Substitutions in a nanobody against an archaeal helix-turn-helix protein

The surface covered by this nanobody consisted of two helices and an adjoining loop on an HTH domain-containing protein from a Candidatus Bathyarchaeota archaeon. All structures and binding outcomes described here were predicted by computer, and none came from an assay.

Target sequence: MYILRLSDLEKYILRTLSSSDKPLTCIEIARKLGIDGRKIAGKLRALKRLNYVIESDKKYSITHRGRDALLDL

Starting nanobody: QVQLVESGGGLVQAGGSLRLSCAASGSGIIILPGGWYRQAPGKQRELVATINVLGGAKYADSVKGRFTISRDNAKNTVYLQMNSLKPEDTAVYYCRHNIISGGPFGSYWGQGTQVTVSS

The two are predicted to dock like this:
Amino acid sequence: MYILRLSDLEKYILRTLSSSDKPLTCIEIARKLGIDGRKIAGKLRALKRLNYVIESDKKYSITHRGRDALLDL
Amino acid sequence: QVQLVESGGGLVQAGGSLRLSCAASGSGIIILPGGWYRQAPGKQRELVATINVLGGAKYADSVKGRFTISRDNAKNTVYLQMNSLKPEDTAVYYCRHNIISGGPFGSYWGQGTQVTVSS
């Protein structure tokens, strides 16, 4: 059984994107979570490498794999 | 239906302490960033303290060192510990939070709790 190694902040980012009606910028995510934008940017890069989020025009959306990762937690 | 409910207000002498609570109702609730605001009669509502999703806090200069904001995610509750209270702290205190409740985001305010500090 595989165990996902997502940090608490990565989980909050995925939940934020999953609950959003629209793609969000890094700054919008940072404001919603009250976390420094540089820290959010770092986590978004990691989530993108895992294919849990996609980026288009500086906006981020959760993928099907990202939603599945939330269910496994 | 999600609601934020403040409690813990009341009458206290200067130098005293009160602990305010802001509890979120509903199942599947995740409290996101928000905080406490206050409004004295005839004044604008002002920010008192904020707390982020990781527990990081910020304070207005007027309360720094005397007030502490904290969160208990298991109880879906945010607290404001108010020490060394002064008459100028007299106000209605409101909590405000963004909340995930198994659906889209909501931004919610409580109805307020009165804090009165007598000299």

Residues are numbered sequentially along each chain, without an antibody numbering scheme. On the target, one helix presented Tyr12 and Arg15, another presented Lys32 and Leu33, and the loop added Gly34 and Ile35. The nanobody met this surface with Ile30 and Pro33 in CDR1, Asn52, Val53 and Leu54 in CDR2, and Ile100 and Phe105 in CDR3. Each round tested one substitution in the nanobody against the baseline, meaning the best design up to that point.

Round 1. Leu32Met changed a CDR1 residue that only grazed the target's Tyr12, Lys32 and Leu33. The variant was a better predicted binder and became the baseline. Met32 packed against target Leu33, while the nanobody's Leu54 gained contact with target Tyr12 and its Ile100 with target Ser19. Methionine is unbranched and flexible, so it probably settled onto this nonpolar patch more easily than the forked leucine.

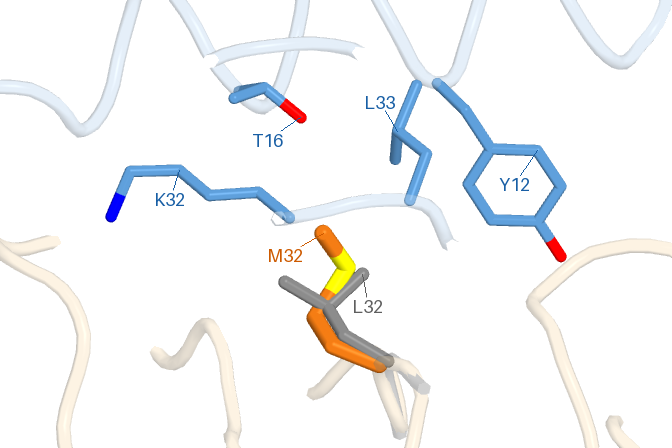
Leu32Met, with the old side chain in gray, the new one in orange, and target residues Tyr12, Thr16, Lys32 and Leu33 in blue. The close-ups each come from a single predicted structure, whose polar contacts are dashed; only those that persist from model to model count as bonds in the text.

Round 2. In CDR3, Ile100Asn replaced a side chain that lay against the target's Arg15 and Ser19. The result was inferior by the score and was set aside. Asn100 formed hydrogen bonds to the Arg15 backbone and to Ser19, and the backbone of nanobody Gly28 gained one to Arg15. Polar groups must give up water to form such bonds, so the net gain may have been too small to replace isoleucine's packing.

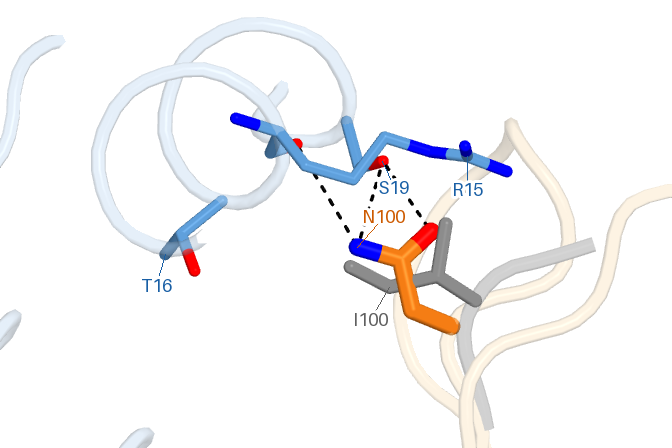
Ile100Asn beside target residues Arg15, Thr16 and Ser19.

Round 3. Pro33Tyr put an aromatic side chain in CDR1, where proline had rested on the target's Lys32 and Leu33. It was predicted to be harmful and was not kept. Tyr33 packed on target Leu33 and Gly34 instead. Nanobody Met32 gained contact with target Tyr12, and nanobody Asn98 bonded to the backbone of target Lys32. However, Tyr12 lost both its packing with Ile30 and a hydrogen bond from the nanobody's framework residue Asn73. Exchanging a compact, rigid residue for a bulky one may have shifted how the loop sat.

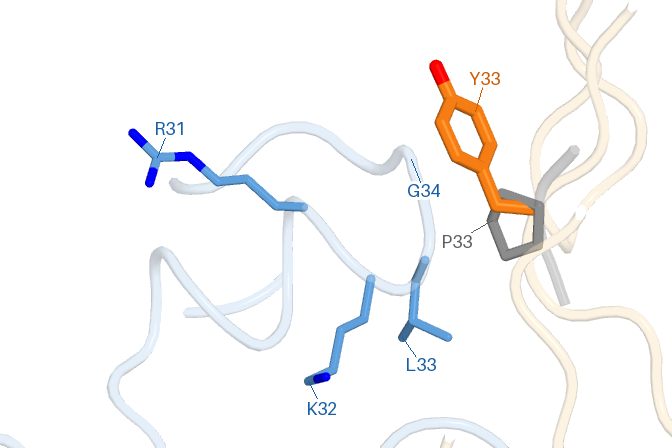
Pro33Tyr near target residues Arg31, Lys32, Leu33 and Gly34.

Round 4. Gly103Asp added an acidic side chain at a CDR3 position that just brushed the target's Ser19. This gave a poorer predicted binder, and glycine stayed. Asp103 had the same marginal contact, so the contacts did not explain the decline. Glycine can adopt backbone angles that other residues find costly, and the loop may have relied on that freedom.

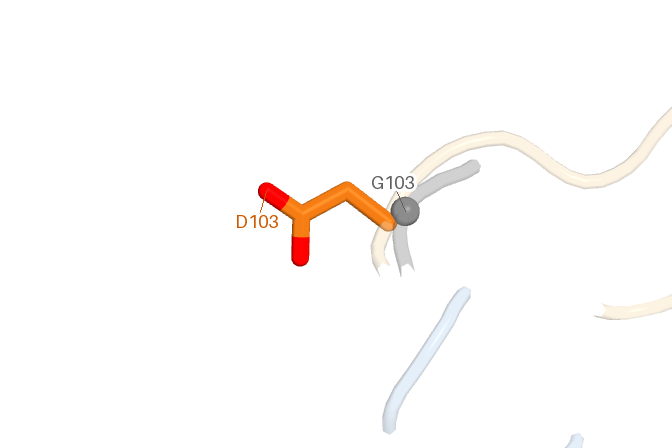
Gly103Asp, with no target residue close enough to be drawn.

Round 5. Ile30Leu moved the branch point of a CDR1 side chain that packed on the target's Tyr12 and Arg15. The substitution was predicted to be harmless, scoring about the same, and the baseline kept isoleucine. Leu30 held both contacts, and the backbone of nanobody Gly28 picked up a hydrogen bond to Arg15. Either isomer seemed able to cover the tyrosine ring and the hydrocarbon part of the arginine.

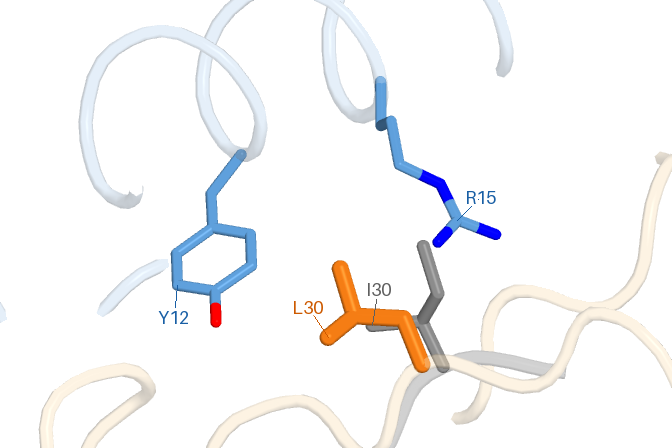
Ile30Leu with target residues Tyr12 and Arg15.

Round 6. Ile100Val removed one carbon from the CDR3 residue lying on the target's Arg15 and Ser19. The variant was far inferior by the score and was dropped. Val100 no longer packed on Arg15 and scarcely reached Ser19. Together with the asparagine result, this suggested that the position needed both reach and a nonpolar surface. Asparagine had made up part of the loss with hydrogen bonds, perhaps, whereas valine could offer none.

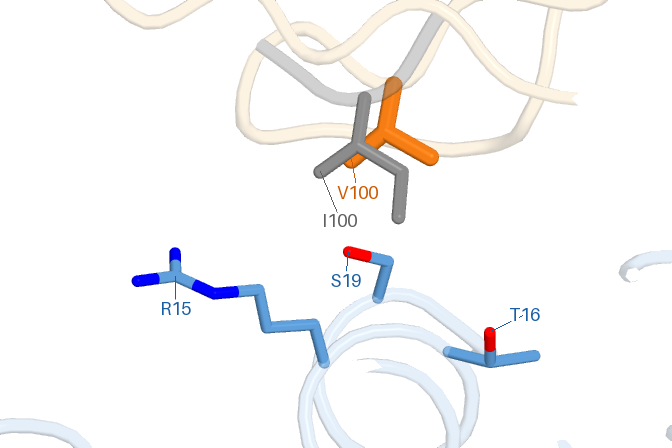
Ile100Val alongside target residues Arg15, Thr16 and Ser19.

Round 7. Leu54Lys introduced a positive charge in CDR2, where leucine packed against the target's Tyr12 and Ile35. It was predicted to be very harmful, and leucine was retained. The complex could not be modelled reliably, so no new contacts could be assigned. A likely reason was that a charged group is costly to place against aromatic and aliphatic side chains, which cannot replace the water it loses.

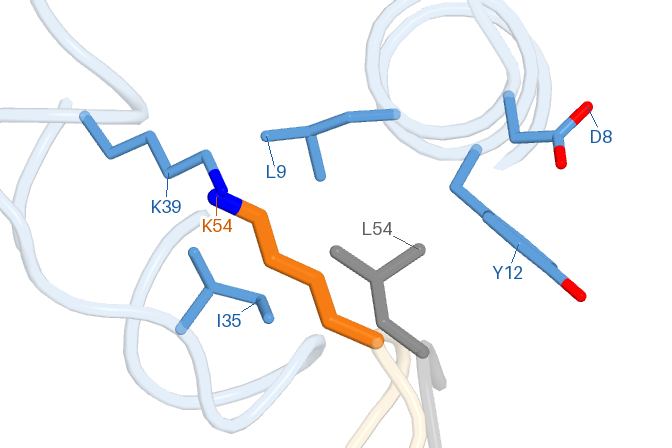
Leu54Lys laid onto the baseline's pose, with target residues Asp8, Leu9, Tyr12, Ile35 and Lys39.

Round 8. Val53Phe enlarged the neighboring CDR2 residue. Valine packed on the target's Tyr12, Leu33 and Ile35, and its backbone was hydrogen-bonded to the backbone of Leu33. The variant was a much poorer predicted binder and was discarded. No dependable binding pose emerged. With three target side chains around the position and a backbone bond fixing its distance, there was probably too little room for a phenyl ring.

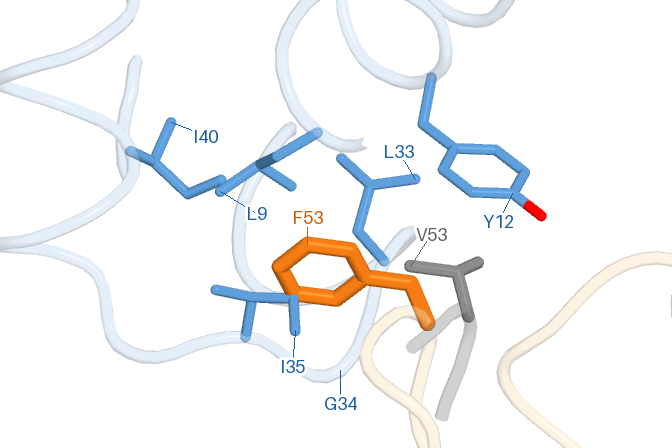
Val53Phe superimposed on the baseline's pose, among target residues Leu9, Tyr12, Leu33, Gly34, Ile35 and Ile40.

Round 9. Gly103Thr placed a small polar side chain on the CDR3 glycine that lightly touched the target's Ser19. By the score it was far inferior, and the baseline stood. The nanobody's placement on the target became uncertain. Both replacements at this position had done worse despite its minimal contact, which pointed to a role in loop shape. Threonine branches right next to the backbone and may have restricted the loop even more than aspartate.

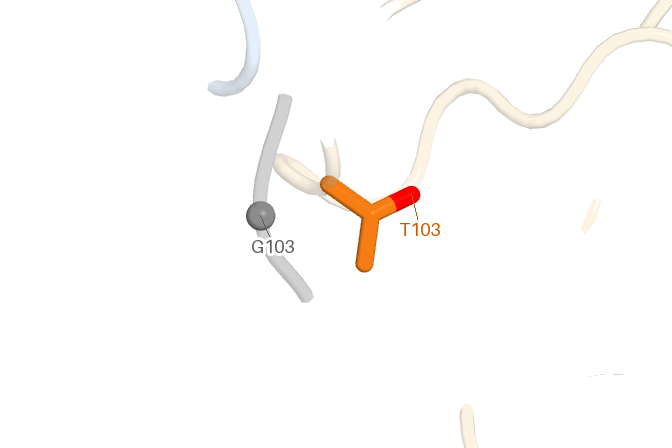
Gly103Thr laid onto the baseline's pose, with no target residue near enough to show.

Round 10. Val53Ile added one carbon to the CDR2 valine nestled among the target's Tyr12, Leu33 and Ile35. This was predicted to be harmful and was not carried forward. Ile53 preserved all three packing contacts and the backbone bond to Leu33, but nanobody Asn52 lost its packing on target Ile35. The site appeared so snug that even a small enlargement could nudge a neighbor out of place.

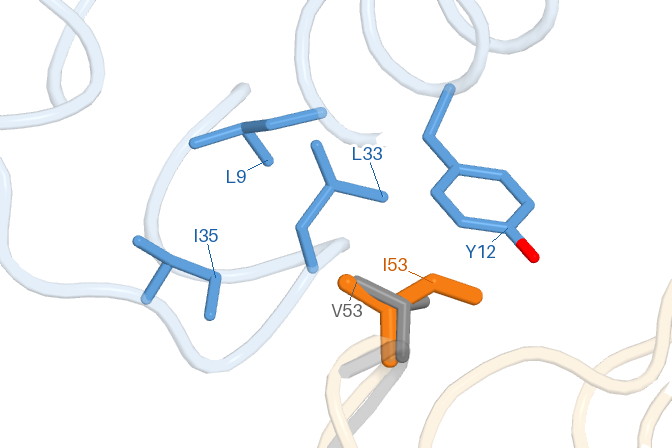
Val53Ile surrounded by target residues Leu9, Tyr12, Leu33 and Ile35.

Round 11. Pro33Ile exchanged the CDR1 proline on the target's Lys32 and Leu33 for a branched aliphatic residue. The variant was a poorer predicted binder, so proline remained. Ile33 kept both contacts and added target Gly34, yet two hydrogen bonds disappeared, one from nanobody Val53 to the target's Leu33 backbone and one from nanobody Asn73 to target Tyr12. Tyrosine at this position had also cost the Asn73 bond, suggesting that proline helped hold the wider interface in alignment.

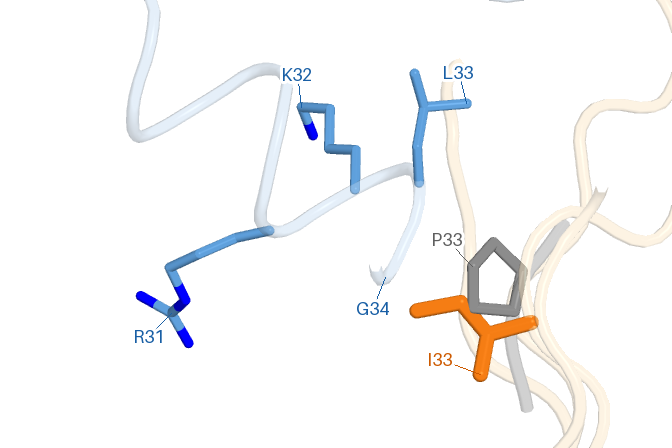
Pro33Ile next to target residues Arg31, Lys32, Leu33 and Gly34.

Round 12. Val53Leu lengthened the CDR2 side chain that contacted the target's Tyr12, Leu33 and Ile35, and moved its branch outward. The substitution was predicted to be strongly harmful and was left out. The model gave no trustworthy arrangement of the two proteins. Leucine and isoleucine are the same size, so their different results probably reflected shape: isoleucine retains valine's branch close to the backbone, while leucine carries its bulk farther out.

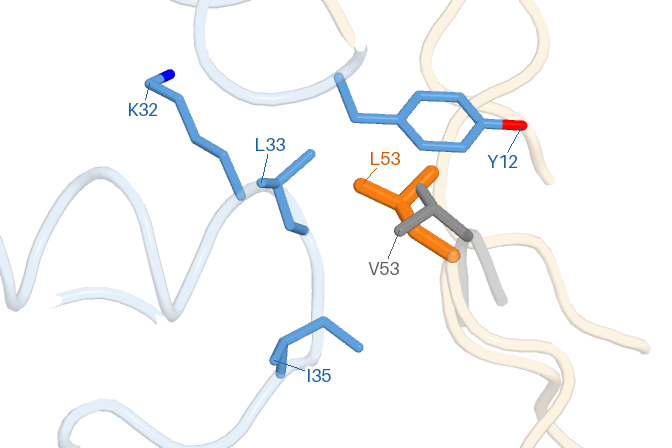
Val53Leu laid onto the baseline's pose, with target residues Tyr12, Lys32, Leu33 and Ile35.

Round 13. Asn98Glu brought a negative charge to a CDR3 position that had no consistent contact with the target. The variant was superior by the score and became the baseline, carrying Met32 and Glu98. The glutamate made only glancing contact with the target's Lys32. Attraction between opposite charges was a plausible contributor, since it acts over a distance, although no salt bridge was seen.

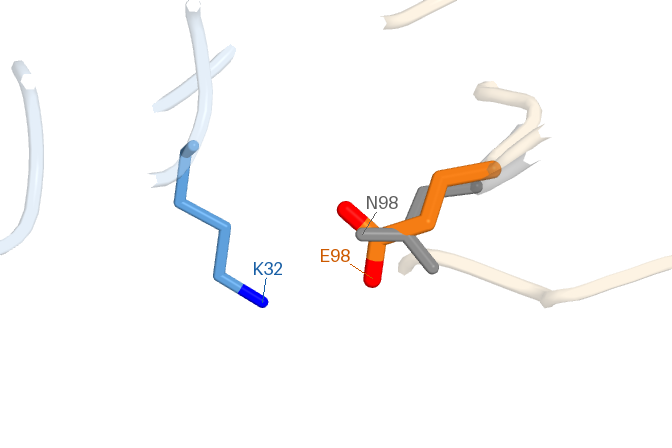
Asn98Glu near target residue Lys32.

Round 14. Ile30Glu put an acidic residue in CDR1, where isoleucine covered the target's Tyr12 and Arg15. It yielded a far poorer predicted binder and was not adopted. Glu30 still packed on both residues, and it added a hydrogen bond to Tyr12 and a salt bridge with Arg15. Meanwhile, nanobody Met32 lost its packing on target Leu33, and nanobody Leu54 lost its packing on Tyr12. Since leucine had been tolerated here, the likely problem was the charge, whose new bonds did not repay the shedding of water and the loss of nearby nonpolar contacts.

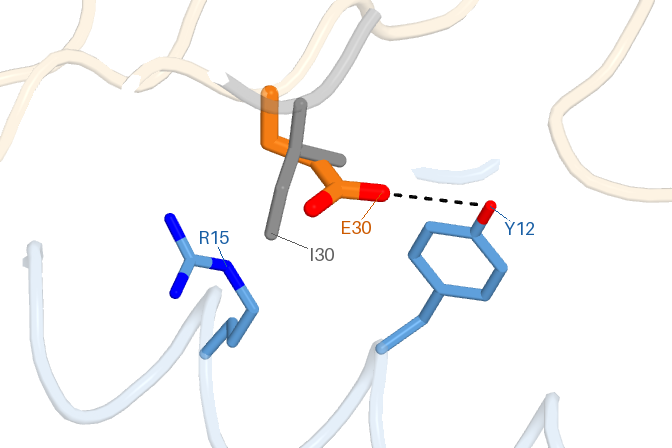
Ile30Glu with target residues Tyr12 and Arg15.

Round 15. Pro104Val replaced a CDR3 proline that skimmed the target's Ser19. The substitution was predicted to be helpful and joined Met32 and Glu98 in the baseline. Val104 touched Ser19 just as faintly, so its own contacts did not account for the gain. Removing the proline ring may have let the loop settle into a more suitable shape.

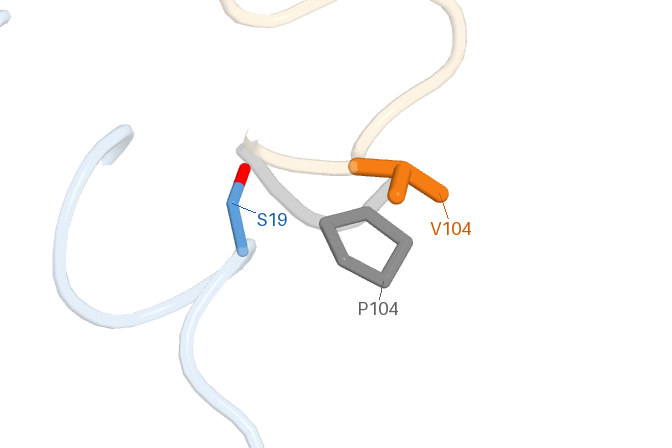
Pro104Val beside target residue Ser19.

Round 16. Val53Arg placed a long, positively charged side chain at the CDR2 position enclosed by the target's Tyr12, Leu33 and Ile35. The variant was far inferior by the score, leaving the baseline unchanged. No convincing bound structure was obtained. Arginine probably combined the crowding inferred for the other replacements here with the cost of burying a charge among nonpolar residues.

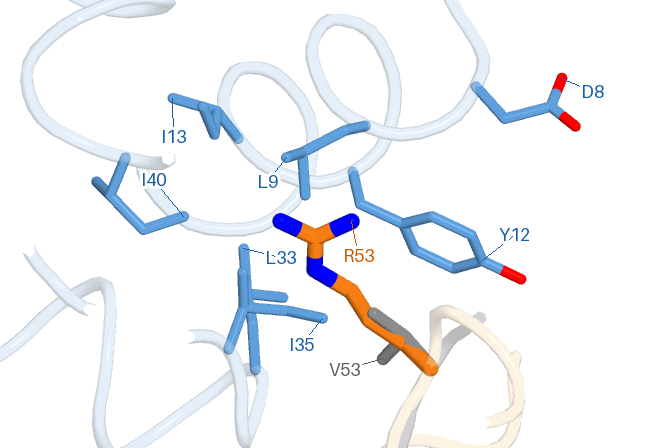
Val53Arg superimposed on the baseline's pose, with target residues Asp8, Leu9, Tyr12, Ile13, Leu33, Ile35 and Ile40.

The best design carried Leu32Met, Asn98Glu and Pro104Val. It was a far better predicted binder than the starting nanobody, and its interface was modelled with confidence.

Final nanobody: QVQLVESGGGLVQAGGSLRLSCAASGSGIIIMPGGWYRQAPGKQRELVATINVLGGAKYADSVKGRFTISRDNAKNTVYLQMNSLKPEDTAVYYCRHEIISGGVFGSYWGQGTQVTVSS

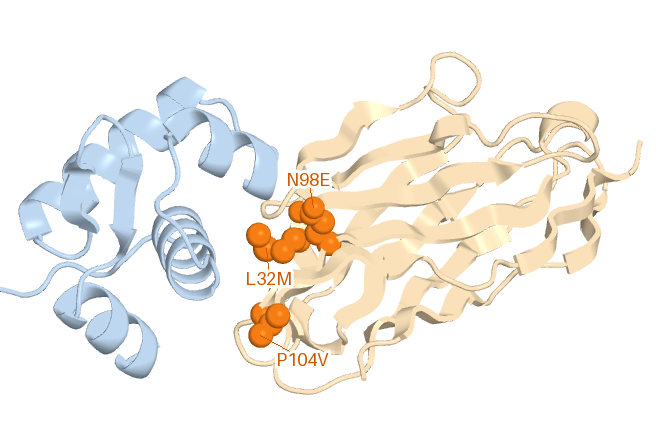
The whole final complex, with the target in pale blue, the nanobody in pale orange, and the side chains that differ from the start as orange spheres.

For this target, the predictions favored closely fitted nonpolar side chains over the patch formed by its Leu9, Tyr12, Leu33 and Ile35. In the nanobody, that meant a small branched valine at 53, a leucine at 54, a flexible methionine at 32, and isoleucine or leucine at 30, with proline at 33 apparently maintaining the alignment. Hydrogen bonds supported this packing in the final model, running from nanobody Asn52 to the target's Gly34 backbone, from Val53 to its Leu33 backbone, and from Asn73 to its Tyr12.

In CDR3, the predictions favored isoleucine's nonpolar reach at 100, glycine at 103 and valine over proline at 104. In the final model, Ile100 packed on target Ser19, the Gly103 backbone bonded to the same serine, and Phe105, which was never varied, covered target Thr16, Ser19 and Lys32. An acidic residue was favored at 98, on the rim near the target's Lys32. The predictions argued against anything larger than valine at 53, the charged residues tried at 30 and 54, a shorter or polar residue at 100, and replacing Pro33 or Gly103. Where new hydrogen bonds or a salt bridge came at the expense of existing packing, they favored keeping the packing.